# Designing a minibinder against pyridoxamine 5'-phosphate oxidase

A methionine stands out at this site on bacterial pyridoxamine 5'-phosphate oxidase: a flexible, hydrophobic side chain on a helix, with a glycine-rich loop and several arginines nearby. The binder is an 84-residue helical miniprotein, and each step tests one or two changes on the running best. Every structure and binding outcome described here is computed, not measured.

Target sequence: MASWQDLERDFGEFAAKVKARFEAGTNKTIATLRRDGSPRISASEMKFDDGQITFGMMGGSMKLRDVRRDPRIAIHSPTLEPPAEHPESWPGDAKLAGRAVEVPPPPDTPFAGAGFFRVEITELALTYVGEPADHLVIESWDADHGYRRRTRE

Starting binder: SRERDRREREAIAKVLSELVAEIKAFKAANPDASRFAKEDGLSAITEKYYKKLSEVVAKYENPEIIEGGYDGYDDILEALVENV

Folding the sequences together gives this model.
């Protein structure tokens, strides 16, 4: 597993593109595990803060209980659709998988009972339109195989 | 103090009783709701009452609960969502 800081240090250009995709919108999609192991999908905000990817969950929410029971998560960047006339303008997307590690609430936290987490990253992927815009680029990292780059027409 | 602890327990019990009543009413009003609709509605209810519990804890200044949050109630909330 790696911290965000580790990926920024070792794969700076890749990490910067991933960060740009996640920061392209406020709401990300997070997957957590229900008690029976089935997936739950919900909206989440996410921050890049002090070398970590962090997020919070409302006190009493089902997703907070999911993560406290089983820390495995995945997060997808905001979904951005290009105009129909310009599919080549699609900005791409990013996703990660990892484990949520609970951290103390930030200073001045307004939400009593909220849980706050940093991410230990196991997998990271980025897909975007290449140059020229006749192919896709897929960049990925995982702990077992490291950084990889592929293209697809 | 013992009186402060007793008042806190009574306030918590009242909040939990209201939570149970609201969950039961929600389920009775929505017997055929999809899994997503049921979960979203119940989560909104449990979020509201968790906030009310935090207000009770803050009012009575219980350092053990304030520092640790309300984790002892998570199993109760989950059981109510699943079984009530």
């Amino acid at each position: 597993m790696a911290s965000w800081q580790d990926l920024e240090r070792d794969f700076g250009e890749f990490a910067a593109k991933v960060k740009a995709r996640f920061e392209a919108g406020t709401n990300k999609t997070i997957a957590t595990l229900r008690r029976d192991g089935s997936p739950r999908i919900s909206a989440s905000e996410m921050k890049f803060d002090d070398g970590q990817i962090t997020f919070g969950m409302m006190g009493g929410s089902m997703k907070l209980r999911d993560v406290r029971r089983d820390p495995r998560i995945a997060i997808h960047s905001p979904t951005l659709e290009p105009p129909a006339e310009h599919p080549e303008s699609w900005p791409g997307d990013a996703k990660l998988a990892g484990r949520a590690v609970e951290v103390p609430p930030p200073p001045d936290t307004p939400f009593a009972g909220a849980g706050f987490f940093r991410v230990e990253i196991t997998e990271l992927a980025l897909t975007y339109v290449g140059e020229p815009a006749d192919h896709l680029v897929i960049e990925s990292w995982d702990a077992d195989h490291g950084y990889r780059r592929r293209t697809r027409e | 103090s013992r009186e402060r602890d007793r008042r806190e327990r009574e306030a918590i019990a009242k909040v939990l009783s209201e939570l149970v009543a609201e969950i039961k009413a929600f389920k009775a009003a929505n017997p055929d709701a999809s899994r997503f609709a049921k979960e979203d509605g119940l989560s909104a209810i449990t979020e509201k009452y968790y906030k009310k519990l935090s207000e009770v804890v803050a009012k009575y200044e219980n350092p053990e609960i304030i520092e640790g949050g309300y984790d002892g109630y998570d199993d109760i909330l989950e059981a109510l969502v699943e079984n009530v």

## Step 1: Glu39Gln/Asp74Thr

Two binder acids become neutral and polar: Glu39 in helix 2 and Asp74 in helix 3. The starting design cannot be placed reliably on the target, so neither has known partners. Predicted affinity falls, and the pair is dropped. The variant's placement is also uncertain. Losing negative charge may be costly near an arginine-rich surface, but the two effects cannot be separated.

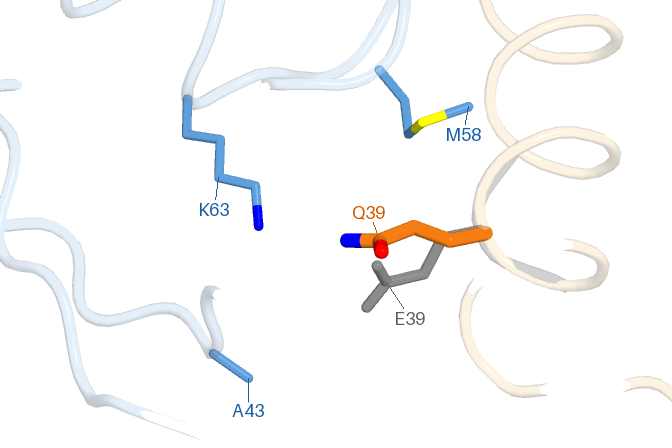
Glu39Gln, with the old binder overlaid on the new pose, showing the old side chain in gray, the new in orange, and target Ala43, Met58 and Lys63 in blue. Each close-up shows one of several predicted models, with close polar atoms joined by dashes; the text goes by what most predictions agree on, which may be fewer bonds.

## Step 2: Arg35Leu/Ser43Tyr

In binder helix 2, Arg35 turns hydrophobic and the small Ser43 becomes aromatic; neither has assignable contacts. Predicted affinity decreases, so the start remains the running best. No dependable pose emerges to show whether the lost charge or the added bulk matters.

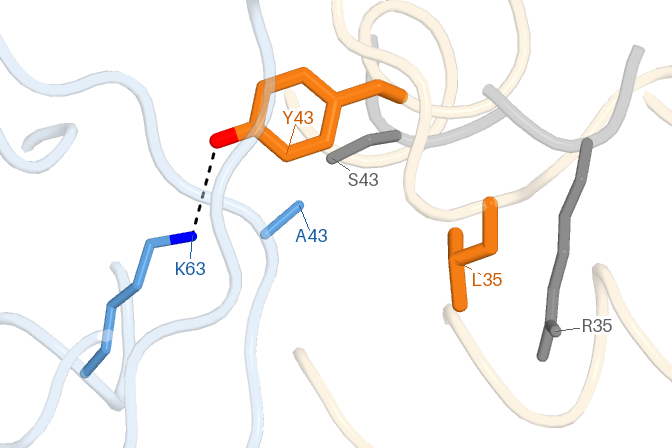
Arg35Leu/Ser43Tyr in overlay, with target Ala43 and Lys63.

## Step 3: Glu39Leu/Asp74Val

The binder acids from step 1, their partners still undefined, now become hydrophobic. Predicted affinity falls, the pose stays unresolved, and both changes are discarded. Polar and nonpolar replacements fare alike, which suggests that at least one of the carboxylates is useful.

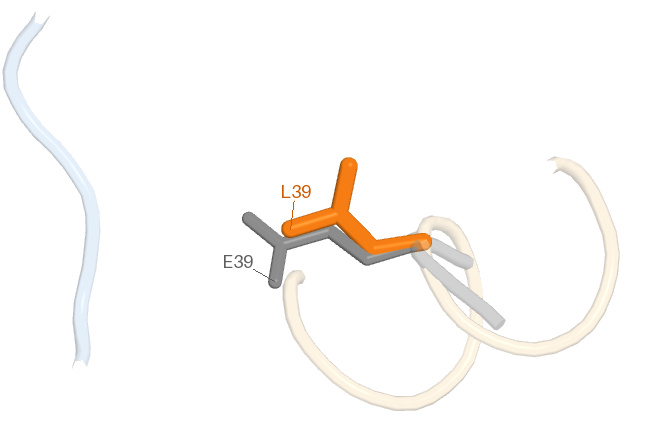
Glu39Leu in overlay, with no target residue near enough to draw.

## Step 4: Tyr50Leu

Binder Tyr50, in helix 2 and without established contacts, trades its ring for a branched aliphatic side chain. Predicted affinity is essentially unchanged, and tyrosine stays. In the model, Leu50 rests against target Gly59, Gly60 and Gly113. Glycines leave backbone exposed for a side chain to lie on, although here that brings no clear advantage.

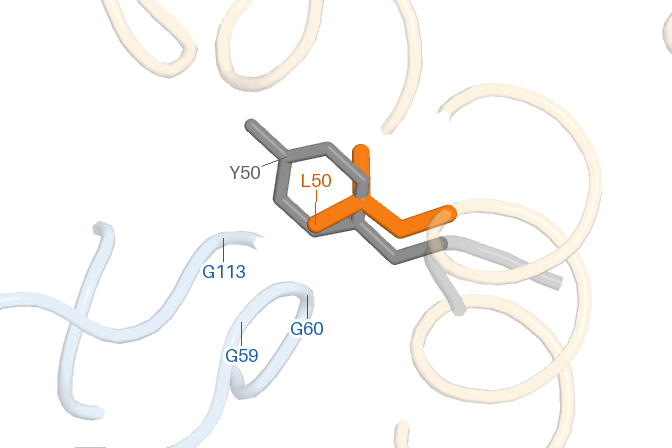
Tyr50Leu beside target Gly59, Gly60 and Gly113.

## Step 5: Leu42Lys

A positive charge replaces Leu42 in binder helix 2, whose target neighbours are unknown. The result is a decrease in predicted affinity, and leucine is retained. The variant has no trustworthy pose, but lysine could plausibly spoil hydrophobic packing or repel the target's arginines.

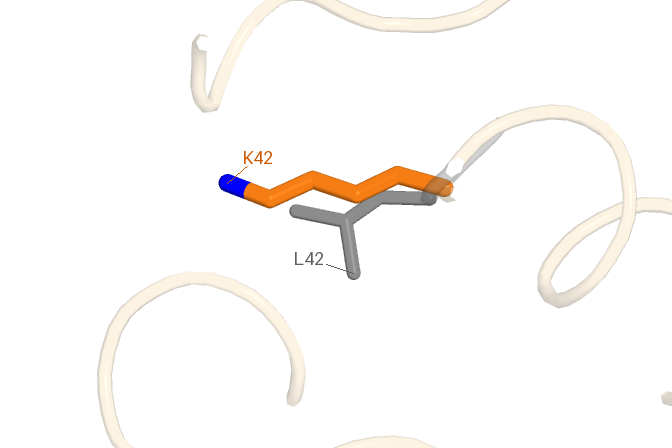
Leu42Lys in overlay, with no target residue in drawing range.

## Step 6: Glu78Gln

Glu78 in binder helix 3, with no defined partner, loses its charge while keeping nearly the same shape. Predicted affinity falls, and the change is set aside. Placement remains doubtful, though so conservative a swap points to the charge as the useful feature.

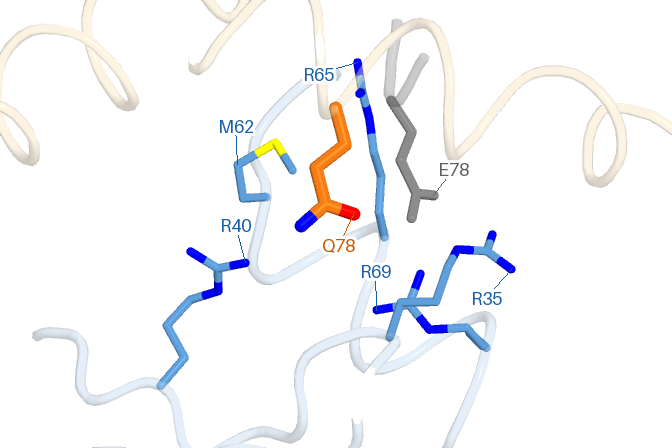
Glu78Gln with target Arg35, Arg40, Met62, Arg65 and Arg69.

## Step 7: Phe36Val

Phe36, early in binder helix 2 and with undetermined contacts, becomes a small, beta-branched valine. Predicted affinity decreases, leaving the running best as it is. There is no reliable interface to inspect; reduced hydrophobic surface is one possible cause.

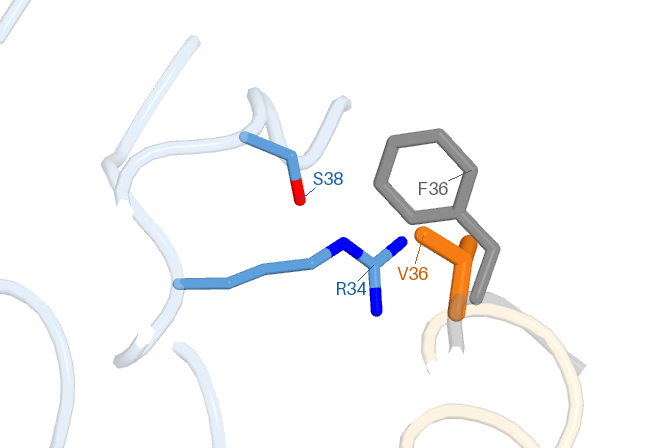
Phe36Val near target Arg34 and Ser38.

## Step 8: Ser43Asn/Glu78Leu

Binder Ser43 in helix 2 grows into an amide, while Glu78 in helix 3 turns hydrophobic. Neither has a settled position against the target. Predicted affinity falls, and the pair is not kept. The pose is again uncertain. The result fits a preference for acid at position 78, but the larger residue at 43 may also contribute.

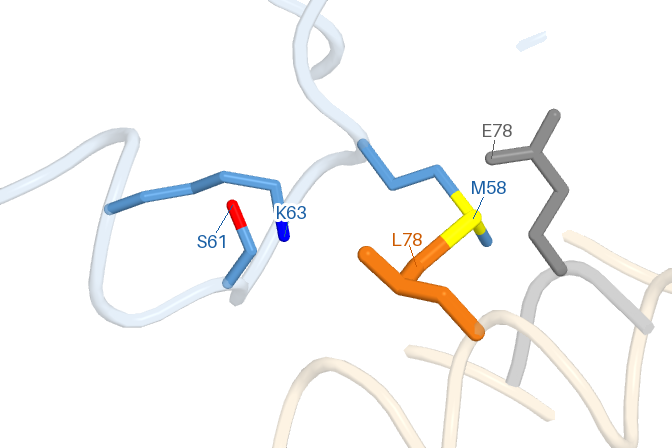
Glu78Leu in overlay, with target Met58, Ser61 and Lys63.

## Step 9: Leu42Ser/Asp75Gln

Leu42 in binder helix 2 becomes small and polar, and Asp75 in helix 3 becomes neutral; their original contacts are unknown. Predicted affinity decreases, and both residues revert. No clear pose explains this. A need for hydrophobicity at position 42 would fit step 5 too, but the change at 75 confounds that reading.

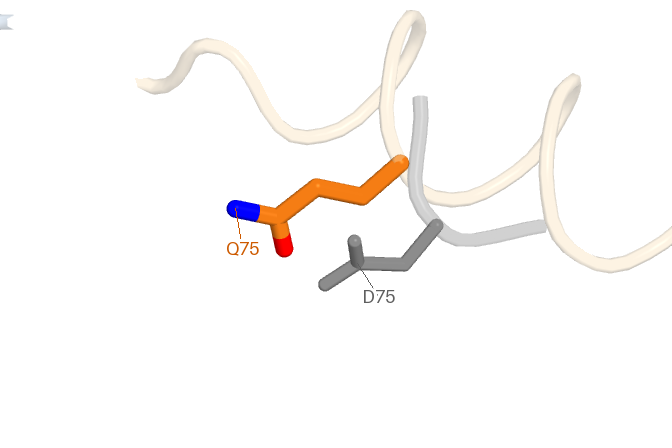
Asp75Gln in overlay, with no target residue close enough to show.

## Step 10: Phe36Leu

Binder Phe36, still lacking assigned partners, becomes leucine, which suits a helix better than valine does. Predicted affinity falls, the placement stays ambiguous, and phenylalanine remains. Since both aliphatic replacements lose ground, the ring's size or shape probably matters more than helix preference.

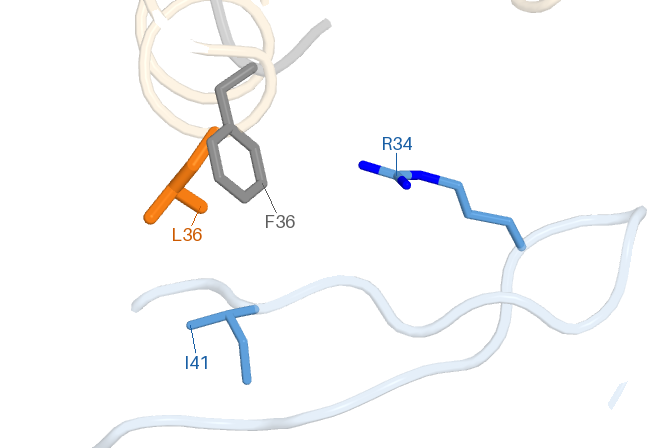
Phe36Leu near target Arg34 and Ile41.

## Step 11: Pro31Ala/Glu82Asp

Two binder loop residues without known contacts change: Pro31, ahead of helix 2, loses its backbone constraint, and Glu82, near the C-terminus, shortens by one carbon. Predicted affinity rises sharply, and this design becomes the running best.

The binder now has a defined pose, yet neither Ala31 nor Asp82 touches the target consistently, so their contacts do not explain the gain. An indirect effect on the binder's shape is possible, and neither change can be credited alone.

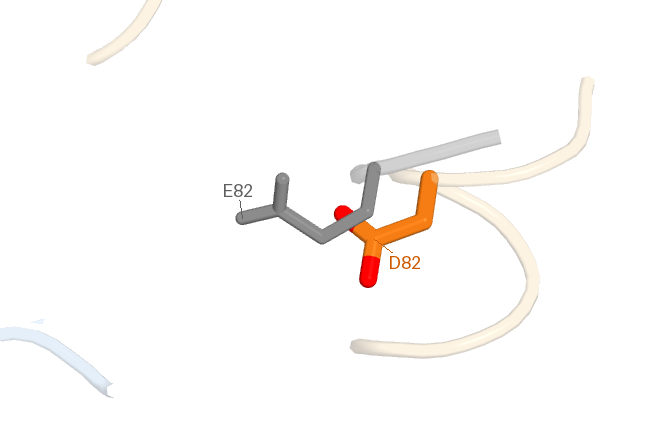
Glu82Asp, with no target residue near enough to draw.

## Step 12: Tyr60Ile

Binder Tyr60, in the loop between helices 2 and 3, makes no lasting contact with the target and is replaced by isoleucine. Predicted affinity increases greatly, and the change joins Pro31Ala/Glu82Asp in the running best.

Ile60 also stays off the interface, but contacts shift elsewhere. Binder Asp74 moves its salt bridge from target Arg68 to Arg65, binder Asp82 also pairs with that arginine, and binder Leu77 lies against it. Binder Glu47 leaves target Met58, and binder Glu78 leaves target Arg35. The loop change may adjust how the helices sit, giving target Arg65 both acids for its charged tip and a nonpolar surface for its stalk.

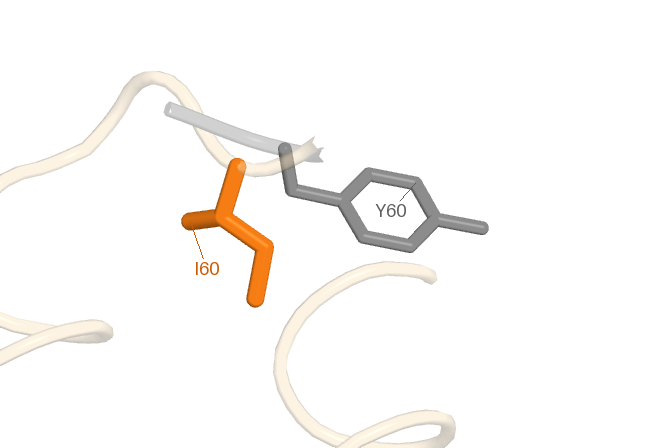
Tyr60Ile, with no target residue in drawing range.

## Step 13: Glu78Trp

Binder Glu78, in helix 3, only grazes target Arg65 and is exchanged for tryptophan. Predicted affinity falls steeply, so glutamate stays.

Trp78 presses against target Gly60, Ser61, Met62 and Arg65. However, binder Asp74 and Leu77 lose hold of target Arg65, and binder Glu47 comes off target Gly60. The ring seems to displace better interactions. As with glutamine and leucine here, the missing negative charge may also count.

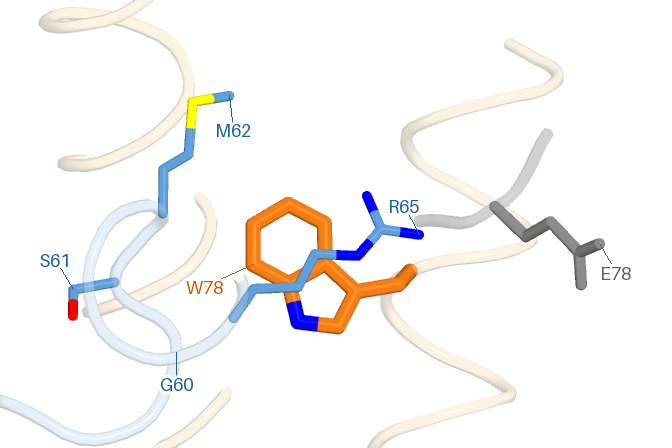
Glu78Trp in overlay, with target Gly60, Ser61, Met62 and Arg65.

## Step 14: Asp82Tyr

Asp82, in the binder's C-terminal loop, forms a salt bridge with target Arg65. With tyrosine in its place, predicted affinity decreases markedly, and the change is rejected.

Tyr82 leans on target Arg35 instead, while binder Glu78 takes up a salt bridge with target Arg65. These contacts apparently cannot make up for the charge pair lost at position 82.

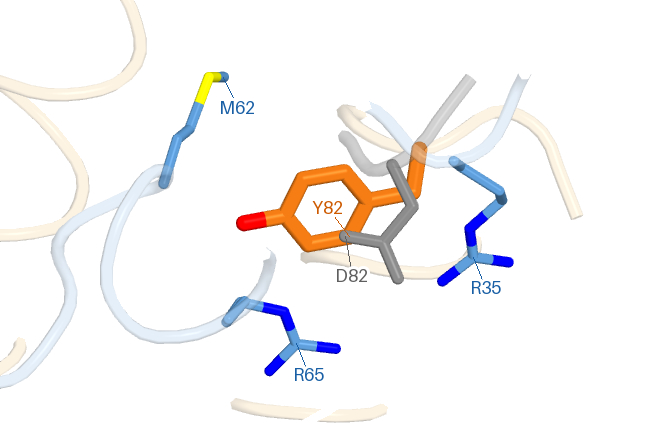
Asp82Tyr with target Arg35, Met62 and Arg65.

## Step 15: Arg35Asp

This change reverses the charge of binder Arg35 in helix 2, which forms a salt bridge with target Asp36 and lies against target Arg34 despite their like charges. A large fall in predicted affinity follows, and arginine is kept.

Asp35 finds no stable partner. Target Arg65 loses binder Asp74, Leu77 and Asp82, while binder Glu47, Asp74 and Glu78 engage target Met58, Arg68 and Arg69, respectively. The long arginine probably helps hold the binder in register, which would also fit step 2. Aspartate may be too short to reach target Arg34 and may be repelled by target Asp36.

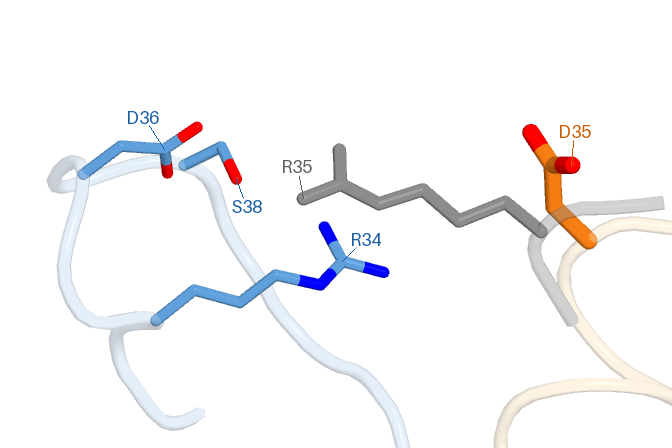
Binder Arg35Asp with target Arg34, Asp36 and Ser38.

## Step 16: Thr46Asn/Asp74Ile

Binder Thr46 in helix 2 hydrogen-bonds to the backbone of target Gly60, and binder Asp74 in helix 3 pairs with target Arg65. They become asparagine and isoleucine. Predicted affinity decreases substantially, and neither change is carried forward.

Asn46 bonds to the backbone of target Gly59 and Gly60 and rests on the latter, whereas Ile74 merely brushes these glycines. The salt bridge is gone, as are binder Ser43's hydrogen bond to target Met62 and binder Tyr50's contact with target Gly60. Losing the acid is a likely contributor, consistent with steps 1 and 3, but no step changes Asp74 alone.

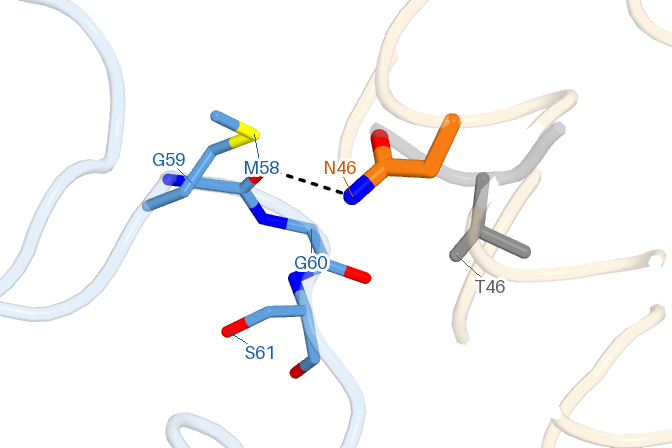
Thr46Asn with target Met58, Gly59, Gly60 and Ser61.

## The resulting design: Pro31Ala/Tyr60Ile/Glu82Asp

The best design overall comes from step 12. Its predicted affinity is far above that of the start, and its interface is modelled with confidence.

Final binder: SRERDRREREAIAKVLSELVAEIKAFKAANADASRFAKEDGLSAITEKYYKKLSEVVAKIENPEIIEGGYDGYDDILEALVDNV

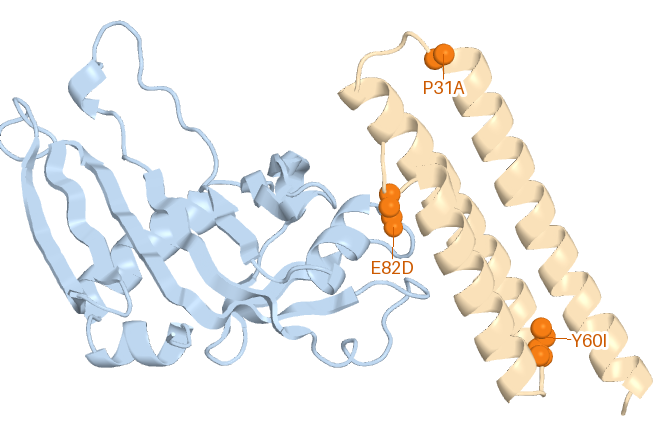
The whole final complex, with the target in pale blue, the binder in pale orange and the side chains of Pro31Ala/Tyr60Ile/Glu82Asp as orange spheres.

## What this target wants from a binder

The predictions favor a small hydrophobic centre bordered by matched charges. Binder Leu42 and Val81, together with Glu39, cover target Met62. Binder Asp74 and Asp82 supply acids for target Arg65, with Leu77 packed alongside. Binder Glu39 also pairs with target Arg34 and Arg40, and a long, positive side chain at binder position 35 reaches target Asp36.

Along the glycine-rich stretch, the model uses small hydroxyl side chains: binder Ser43 and Thr46 bond to the backbone of target Met62 and Gly60, respectively. Binder Glu47 lies on target Gly60 and Ser61, and binder Tyr50 covers target Gly59, Gly60 and Gly113, a place where leucine is tolerated in the starting design. Several of these roles rest on the final model or on paired changes, not on isolated tests.

The predictions disfavor removing the binder's acids, reversing the charge at position 35, shrinking Phe36, making position 42 polar, or putting aromatic bulk at 78 or 82, even when it creates new contacts. They favor keeping the helical face intact, with Ala31, Ile60 and Asp82 in the loops, where changes appear to influence how that face meets the target.